# Designing a minibinder against a sponge RecQ-mediated genome instability protein 1 domain

The target is the RecQ-mediated genome instability protein 1 C-terminal OB-fold domain-containing protein from Amphimedon queenslandica.

Target sequence: MLISINELKSLLRTHKAPPTVYVKATILRLNGSLSPDRGVWYLQVTIADGTGEMPAVLGNAPLEILIGINARGFYSVPRTQGEEGLRKCKEILSRLHCVMELTITNEPTITRLLDV

Starting binder: DEEDLLDKIFAFLQFLLRRLFGGDDEAAAEVDEDDLDEMWELKRAVQNGESLSEAERRRRARRFYRKFRRFFR

Computed backbone of the complex, before any changes:
């Protein structure tokens, strides 16, 4: 179900959001930092689409794709490769405008980025 | 002890990596590439149990703590 952020916020307030929704949005800001130390990637962000903005967590699967390195193996690659992966990830996130798959359990979590 | 020392050094390494997301760069300006490579290798060795001997890991951990201790308060 593809909806606007304003519609999603309404569904969340009324506890009527389905388990998975899709929004087309940008990353308005990064609200945290990346750390591989828990064996998974995650990043707190704010997403926006012209109808509103909301907090979300960028999940492990899309971050592995963007960084090119899974969190468990991050320090096993050369440092320059690890740093380049993080740099490229930040660059992509700064320009990102795509359909995002959000999983609505404890907090909205971006589980896929649907773009090219 | 050594475990507490390693925790501090790895927290410092994490702090340095945050510069890639617009973090404060003051500490990064004081850390040369050789120190970064050696901290990375130390993290890899502790995480994977490989490459560096236990004695070398202790030596590096103590050296980094002494060199960067103003960041470890």
């Amino acid at each position: 179900m593809l909806i606007s952020i304003n519609e999603l916020k309404s569904l969340l307030r009324t506890h009527k959001a389905p388990p998975t929704v899709y929004v087309k949005a940008t990353i308005l800001r990064l609200n945290g930092s990346l750390s591989p130390d828990r064996g998974v990637w995650y990043l707190q962000v704010t997403i926006a689409d012209g109808t509103g903005e909301m907090p979300a967590v960028l999940g492990n699967a899309p971050l592995e794709i963007l960084i090119g390195i899974n969190a468990r193996g991050f320090y096993s690659v050369p440092r320059t490769q690890g740093e380049e992966g993080l740099r490229k990830c930040k660059e992509i996130l700064s320009r990102l405008h795509c359909v995002m798959e959000l999983t609505i359990t404890n907090e909205p979590t971006i589980t896929r980025l649907l773009d090219v | 002890d050594e475990e507490d020392l390693l925790d501090k050094i790895f927290a410092f390494l994490q702090f340095l990596l945050r510069r890639l997301f617009g973090g404060d760069d003051e500490a990064a300006a004081e850390v040369d590439e050789d120190d970064l490579d050696e901290m990375w290798e130390l993290k890899r060795a502790v995480q994977n149990g490989e490459s560096l001997s236990e004695a070398e890991r202790r030596r590096r951990a103590r050296r980094f703590y002494r060199k960067f201790r103003r960041f470890f308060r």

All structures and effects here are computed, not measured, with each effect inferred by comparing predicted interfaces.

## Binder helices 1 and 3

Q: What does the binder replacement R44S do?

A: Predicted affinity is essentially unchanged, so the starting binder remains the working design. Serine gives up arginine's contact with target S76 but still touches target Y75 and hydrogen bonds to its backbone. A long, charged side chain seems dispensable here.

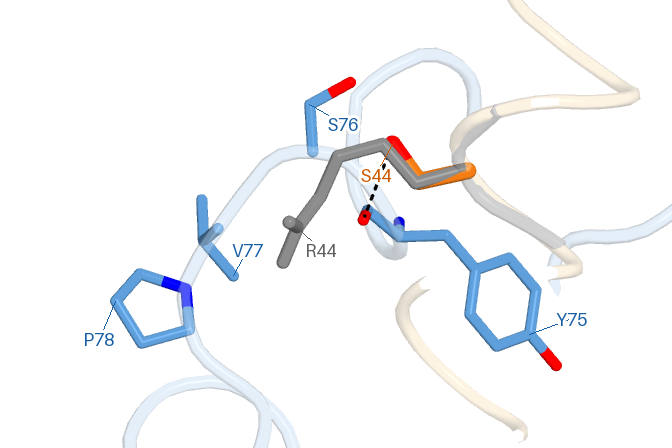
R44S near target Y75 and S76, with the old side chain gray, the new one orange and target residues blue. The close-ups each come from a single predicted structure, whose polar contacts are dashed; only those that persist from model to model count as bonds in the text.

Q: How does the binder respond to F21L with R44K?

A: The pair is computed to be unfavorable and is dropped. F21 lies against target L30, L34 and K90, whereas the smaller leucine meets target L86 and bonds to K90 through its backbone. Lysine stays against target Y75 and S76 but lacks arginine's hydrogen bond. Neighboring contacts also shift, and either replacement could be responsible.

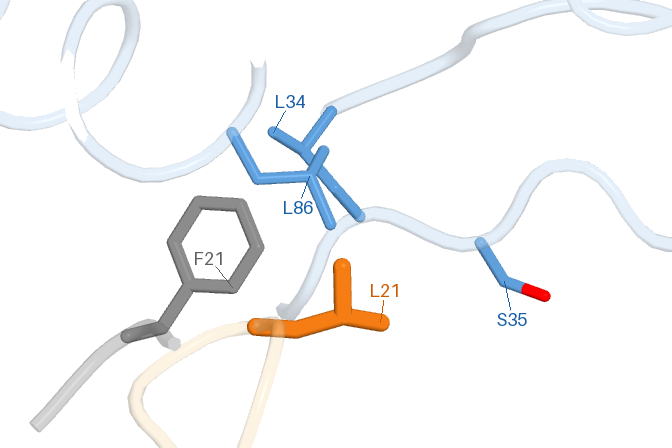
F21L near target L34, S35 and L86, with the old binder laid onto the new pose.

Q: What follows from E33L, in helix 3?

A: Predicted affinity is lower, and glutamate stays. E33 forms a salt bridge with target R79, which leucine only grazes. An uncharged side chain cannot offset arginine's positive charge, which probably accounts for the loss.

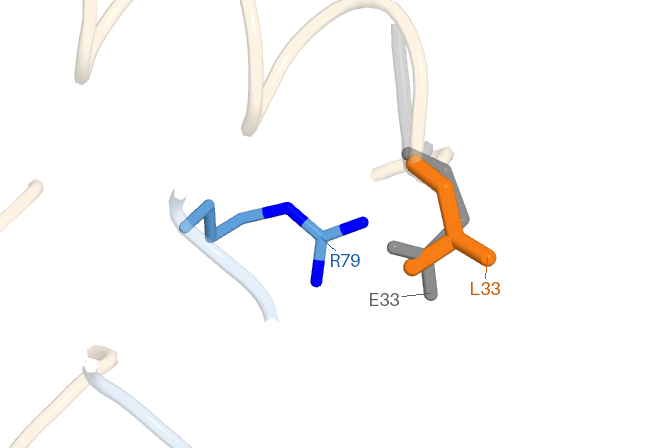
E33L beside target R79.

Q: And R44K together with Q47A?

A: This step is computed to be unfavorable and is set aside. Lysine again lacks the bond to the target's Y75 backbone, while alanine loses glutamine's faint contact with target R72 and Y75. The bond from binder N48 to target S76 also disappears. Both steps containing R44K lower predicted affinity, though neither tests it alone.

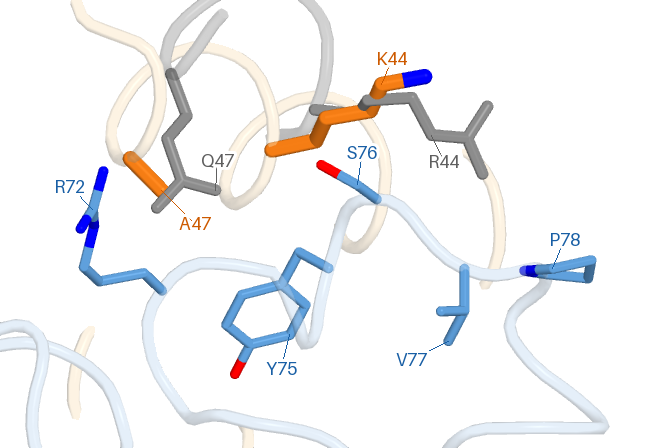
R44K and Q47A near target R72, Y75 and S76.

Q: What happens when R19N and E33A remove two charges?

A: The variant has lower predicted affinity and is discarded. R19 pairs with target E83, although it also sits near the like-charged target R79; asparagine makes no lasting contact. Alanine gives up the salt bridge from E33 to R79. Given E33L, that lost acid is a plausible cause.

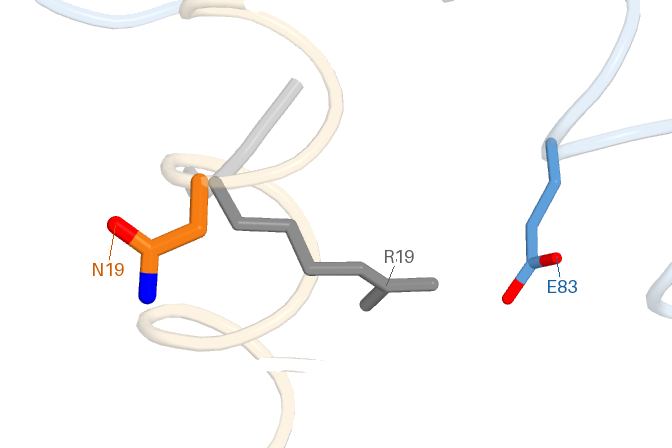
R19N near target E83.

## Binder helix 2

Q: Does lengthening an acid with D25E matter?

A: Predicted affinity holds about level, and D25 is retained. Neither acid touches the target consistently. The salt bridge between binder R19 and target E83 vanishes without apparent cost, suggesting that it contributes little.

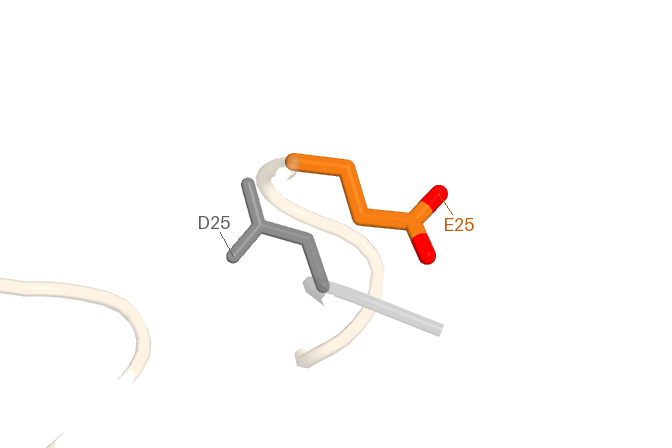
D25E, with no target residue close enough to be drawn.

## Around target D37, R79 and E83

Q: What comes of combining E33R and K43M?

A: The combination is computed to be unfavorable and is not kept. In the working design, E33 pairs with target R79, while K43 pairs with target D37 and rests on target Y75. The variant cannot be placed reliably, so its contacts are unknown. Reversing one charge and removing the other would be expected to disrupt both pairs.

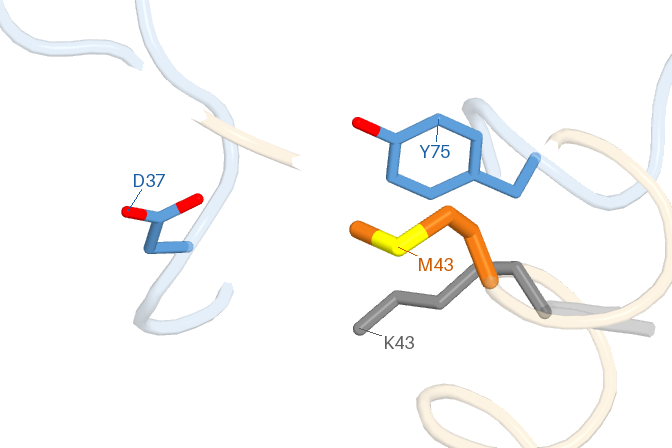
K43M near target D37 and Y75.

Q: How do the binder replacements D37S and N48F fare?

A: Predicted affinity is far lower, and both are dropped. The binder's own D37 is a second salt-bridge partner for target R79, and N48 hydrogen bonds to target S76. Serine lacks the charge and phenylalanine the polar group, but with no trustworthy model of this complex, the cause stays uncertain.

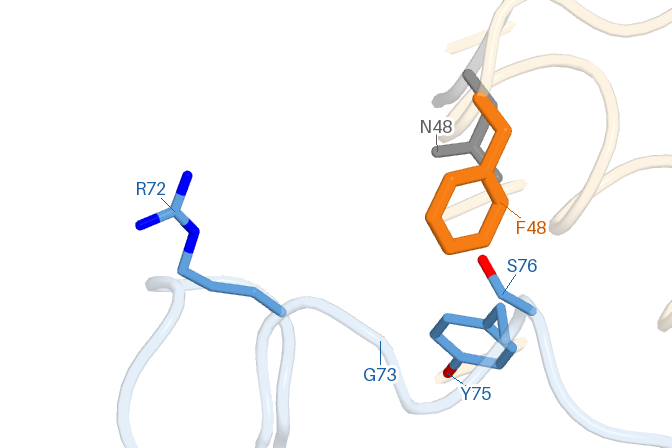
N48F near target R72, Y75 and S76, with the variant laid onto the earlier design's pose.

Q: What about two aromatic rings on the binder, L20Y and D37W?

A: They are computed to be strongly unfavorable and go no further. L20 nestles against target E83 and L86, and binder D37 pairs with target R79. Again the binding position is uncertain. Added bulk, the missing charge or both could be at work.

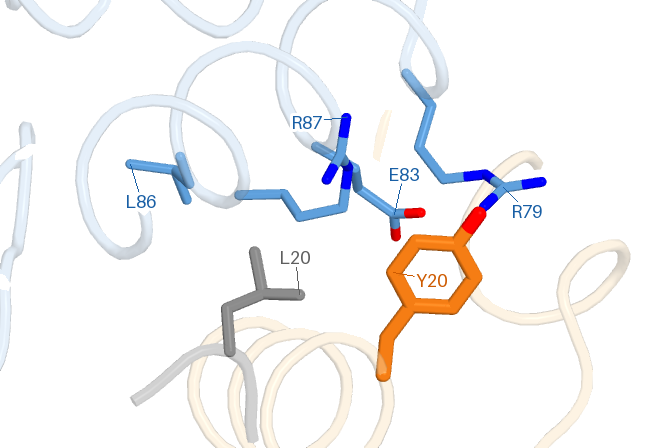
L20Y near target R79, E83, L86 and R87, with the variant laid onto the earlier design's pose.

Q: What is the effect of L36M?

A: Little changes in predicted affinity, so leucine stays. Both side chains lie against target R79, which apparently accepts either nonpolar shape. Binder R44 loses its bond to the target's Y75 backbone here too, so that loss alone is unlikely to explain the steps with R44K.

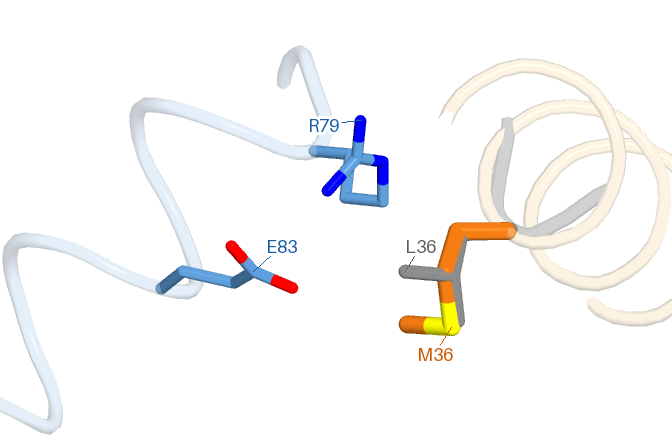
L36M near target R79 and E83.

## The end of helix 1 and the target's 30s loop

Q: What do G22R and R60H do together?

A: Predicted affinity is higher, and this variant becomes the working design. G22 only brushes target K90. Arginine reaches out to hydrogen bond with the backbone of target L30 and G32, while its own backbone bonds to K90. Binder L17 and F21 gain contacts with target L86 and L43, respectively, and R19 loses its salt bridge. Position 60, in helix 4, makes no lasting contact either way, so G22R is the likelier contributor, though it is not tested alone.

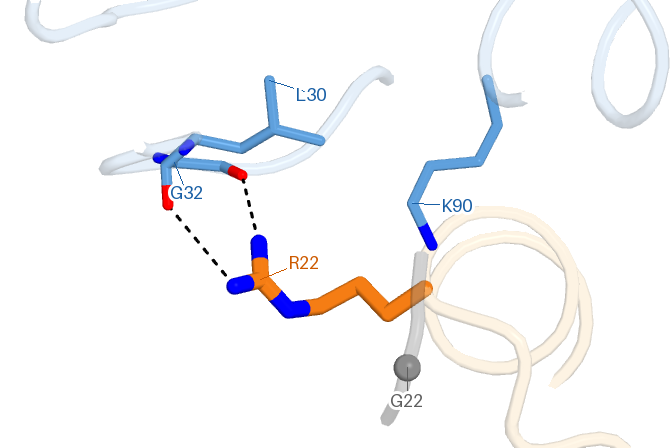
G22R near target L30, G32 and K90.

Q: Do R18K and E33D, which preserve charge, make a difference?

A: The pair is computed to be about neutral and is not adopted. Lysine, like arginine, lies against target S33, and it adds a backbone hydrogen bond there. Aspartate preserves the salt bridge to target R79, suggesting that charge matters more than length at position 33.

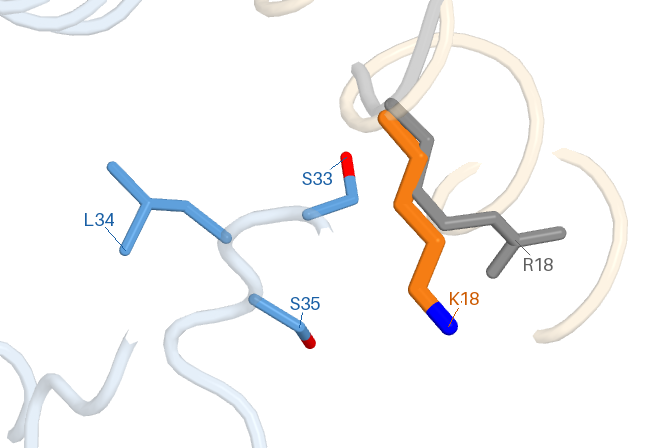
R18K near target S33, L34 and S35.

## Target D37 and E83

Q: What does K43Q do on its own?

A: Predicted affinity is much lower, so lysine remains. Glutamine still rests on target Y75 but cannot form the salt bridge to target D37. With that ring contact preserved, the positive charge appears to be what counts, in keeping with the step containing K43M.

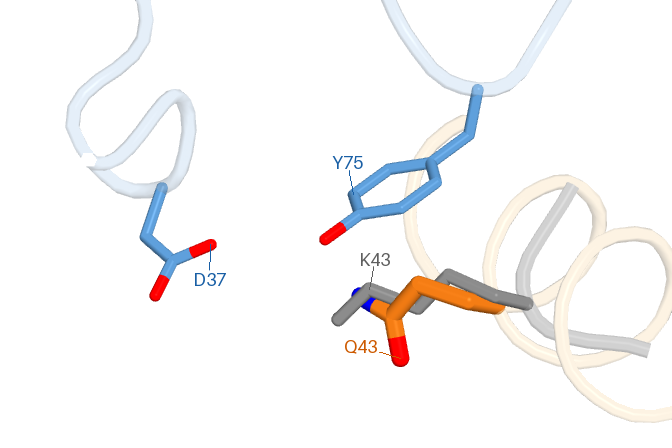
K43Q near target D37 and Y75.

Q: What results from A28I, in helix 2?

A: It is computed to be favorable and joins the working design. Alanine makes no lasting contact, whereas the larger isoleucine reaches target E83. Even glutamate has a nonpolar stem, and covering it may explain the gain, despite the loss of the backbone bond from binder R22 to target K90.

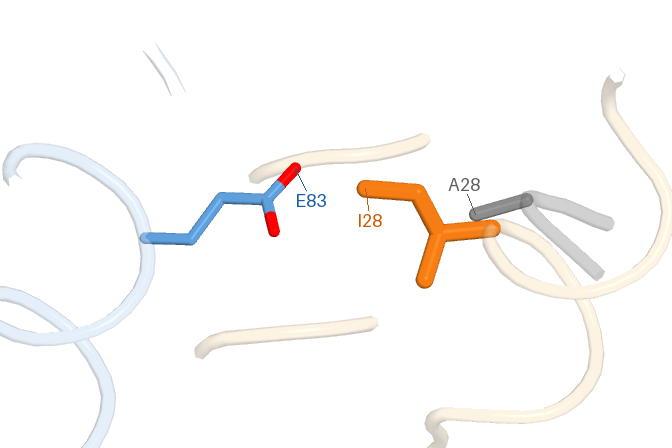
A28I beside target E83.

## Helix 1 and the target's nonpolar patch

Q: How does the interface take L20W?

A: Predicted affinity is far lower, and leucine is kept. L20 now sits against target E83 and R87, and tryptophan adds target L86. Meanwhile, binder L17 loses L86, and binder F21 loses L86 and target C89. The large ring seems to displace its neighbors, which would also fit the step containing L20Y.

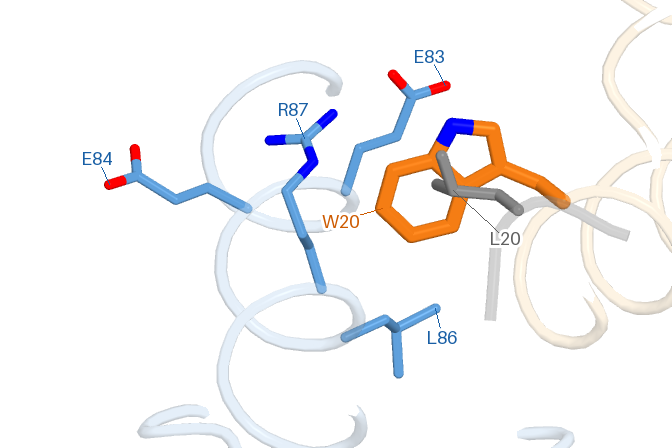
L20W near target E83, L86 and R87.

Q: What happens when F21L is paired with R18N?

A: The pair is computed to be favorable and is carried forward. R18 touches target S33; asparagine also meets target L34 and hydrogen bonds to its backbone. Leucine keeps phenylalanine's contacts with target L30, L34, L43 and C89 but lets go of L86 and K90, and binder Q14 loses its bonds to target D37 and Y75. The earlier step with F21L had a different partner and background, so neither step reveals leucine's own effect.

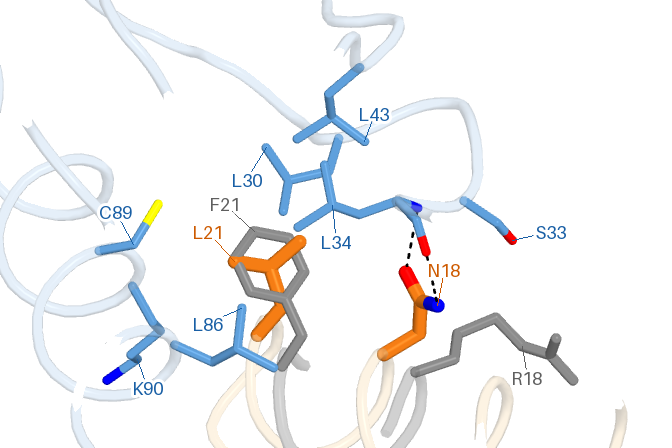
F21L and R18N near target L30, S33, L34, L43 and C89.

## The whole interface

The best design carries R18N, F21L, G22R, A28I and R60H. Its predicted affinity is far higher than the starting binder's, and its interface is modelled with confidence.

Final binder: DEEDLLDKIFAFLQFLLNRLLRGDDEAIAEVDEDDLDEMWELKRAVQNGESLSEAERRRHARRFYRKFRRFFR

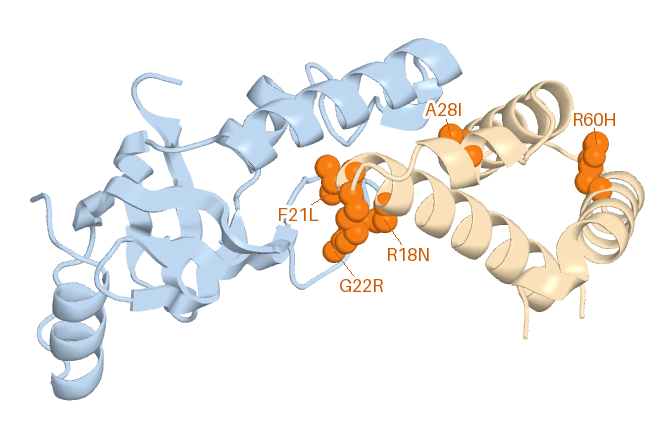
The final complex, with the target pale blue, the binder pale orange and side chains that differ from the start as orange spheres.

The predictions favor complementary charges on helix 3: a positive side chain at binder position 43 for target D37, and glutamate or aspartate at 33 for target R79. An acid at binder 37 also pairs with R79, though it is only ever replaced alongside another residue. Between these charges, binder W40 lies against target F74, Y75, R79 and G82 and bonds to the target backbone. It looks central but is untested. Position 36 accepts leucine or methionine, and 44 tolerates serine.

On helices 1 and 2, the predictions favor moderately sized nonpolar side chains: leucine at binder 20 and isoleucine at 28 against target E83, with leucine or phenylalanine at 21 in the patch around target L30, L34, L43 and C89. Binder L13 and L17, also untested, cover target Y75. Asparagine at 18 and arginine at 22 supply hydrogen bonds to the target's backbone from L30 to L34, each as part of a pair computed to be favorable.

The predictions argue against large aromatic rings at binder position 20 and against removing the charges that face target D37 and R79.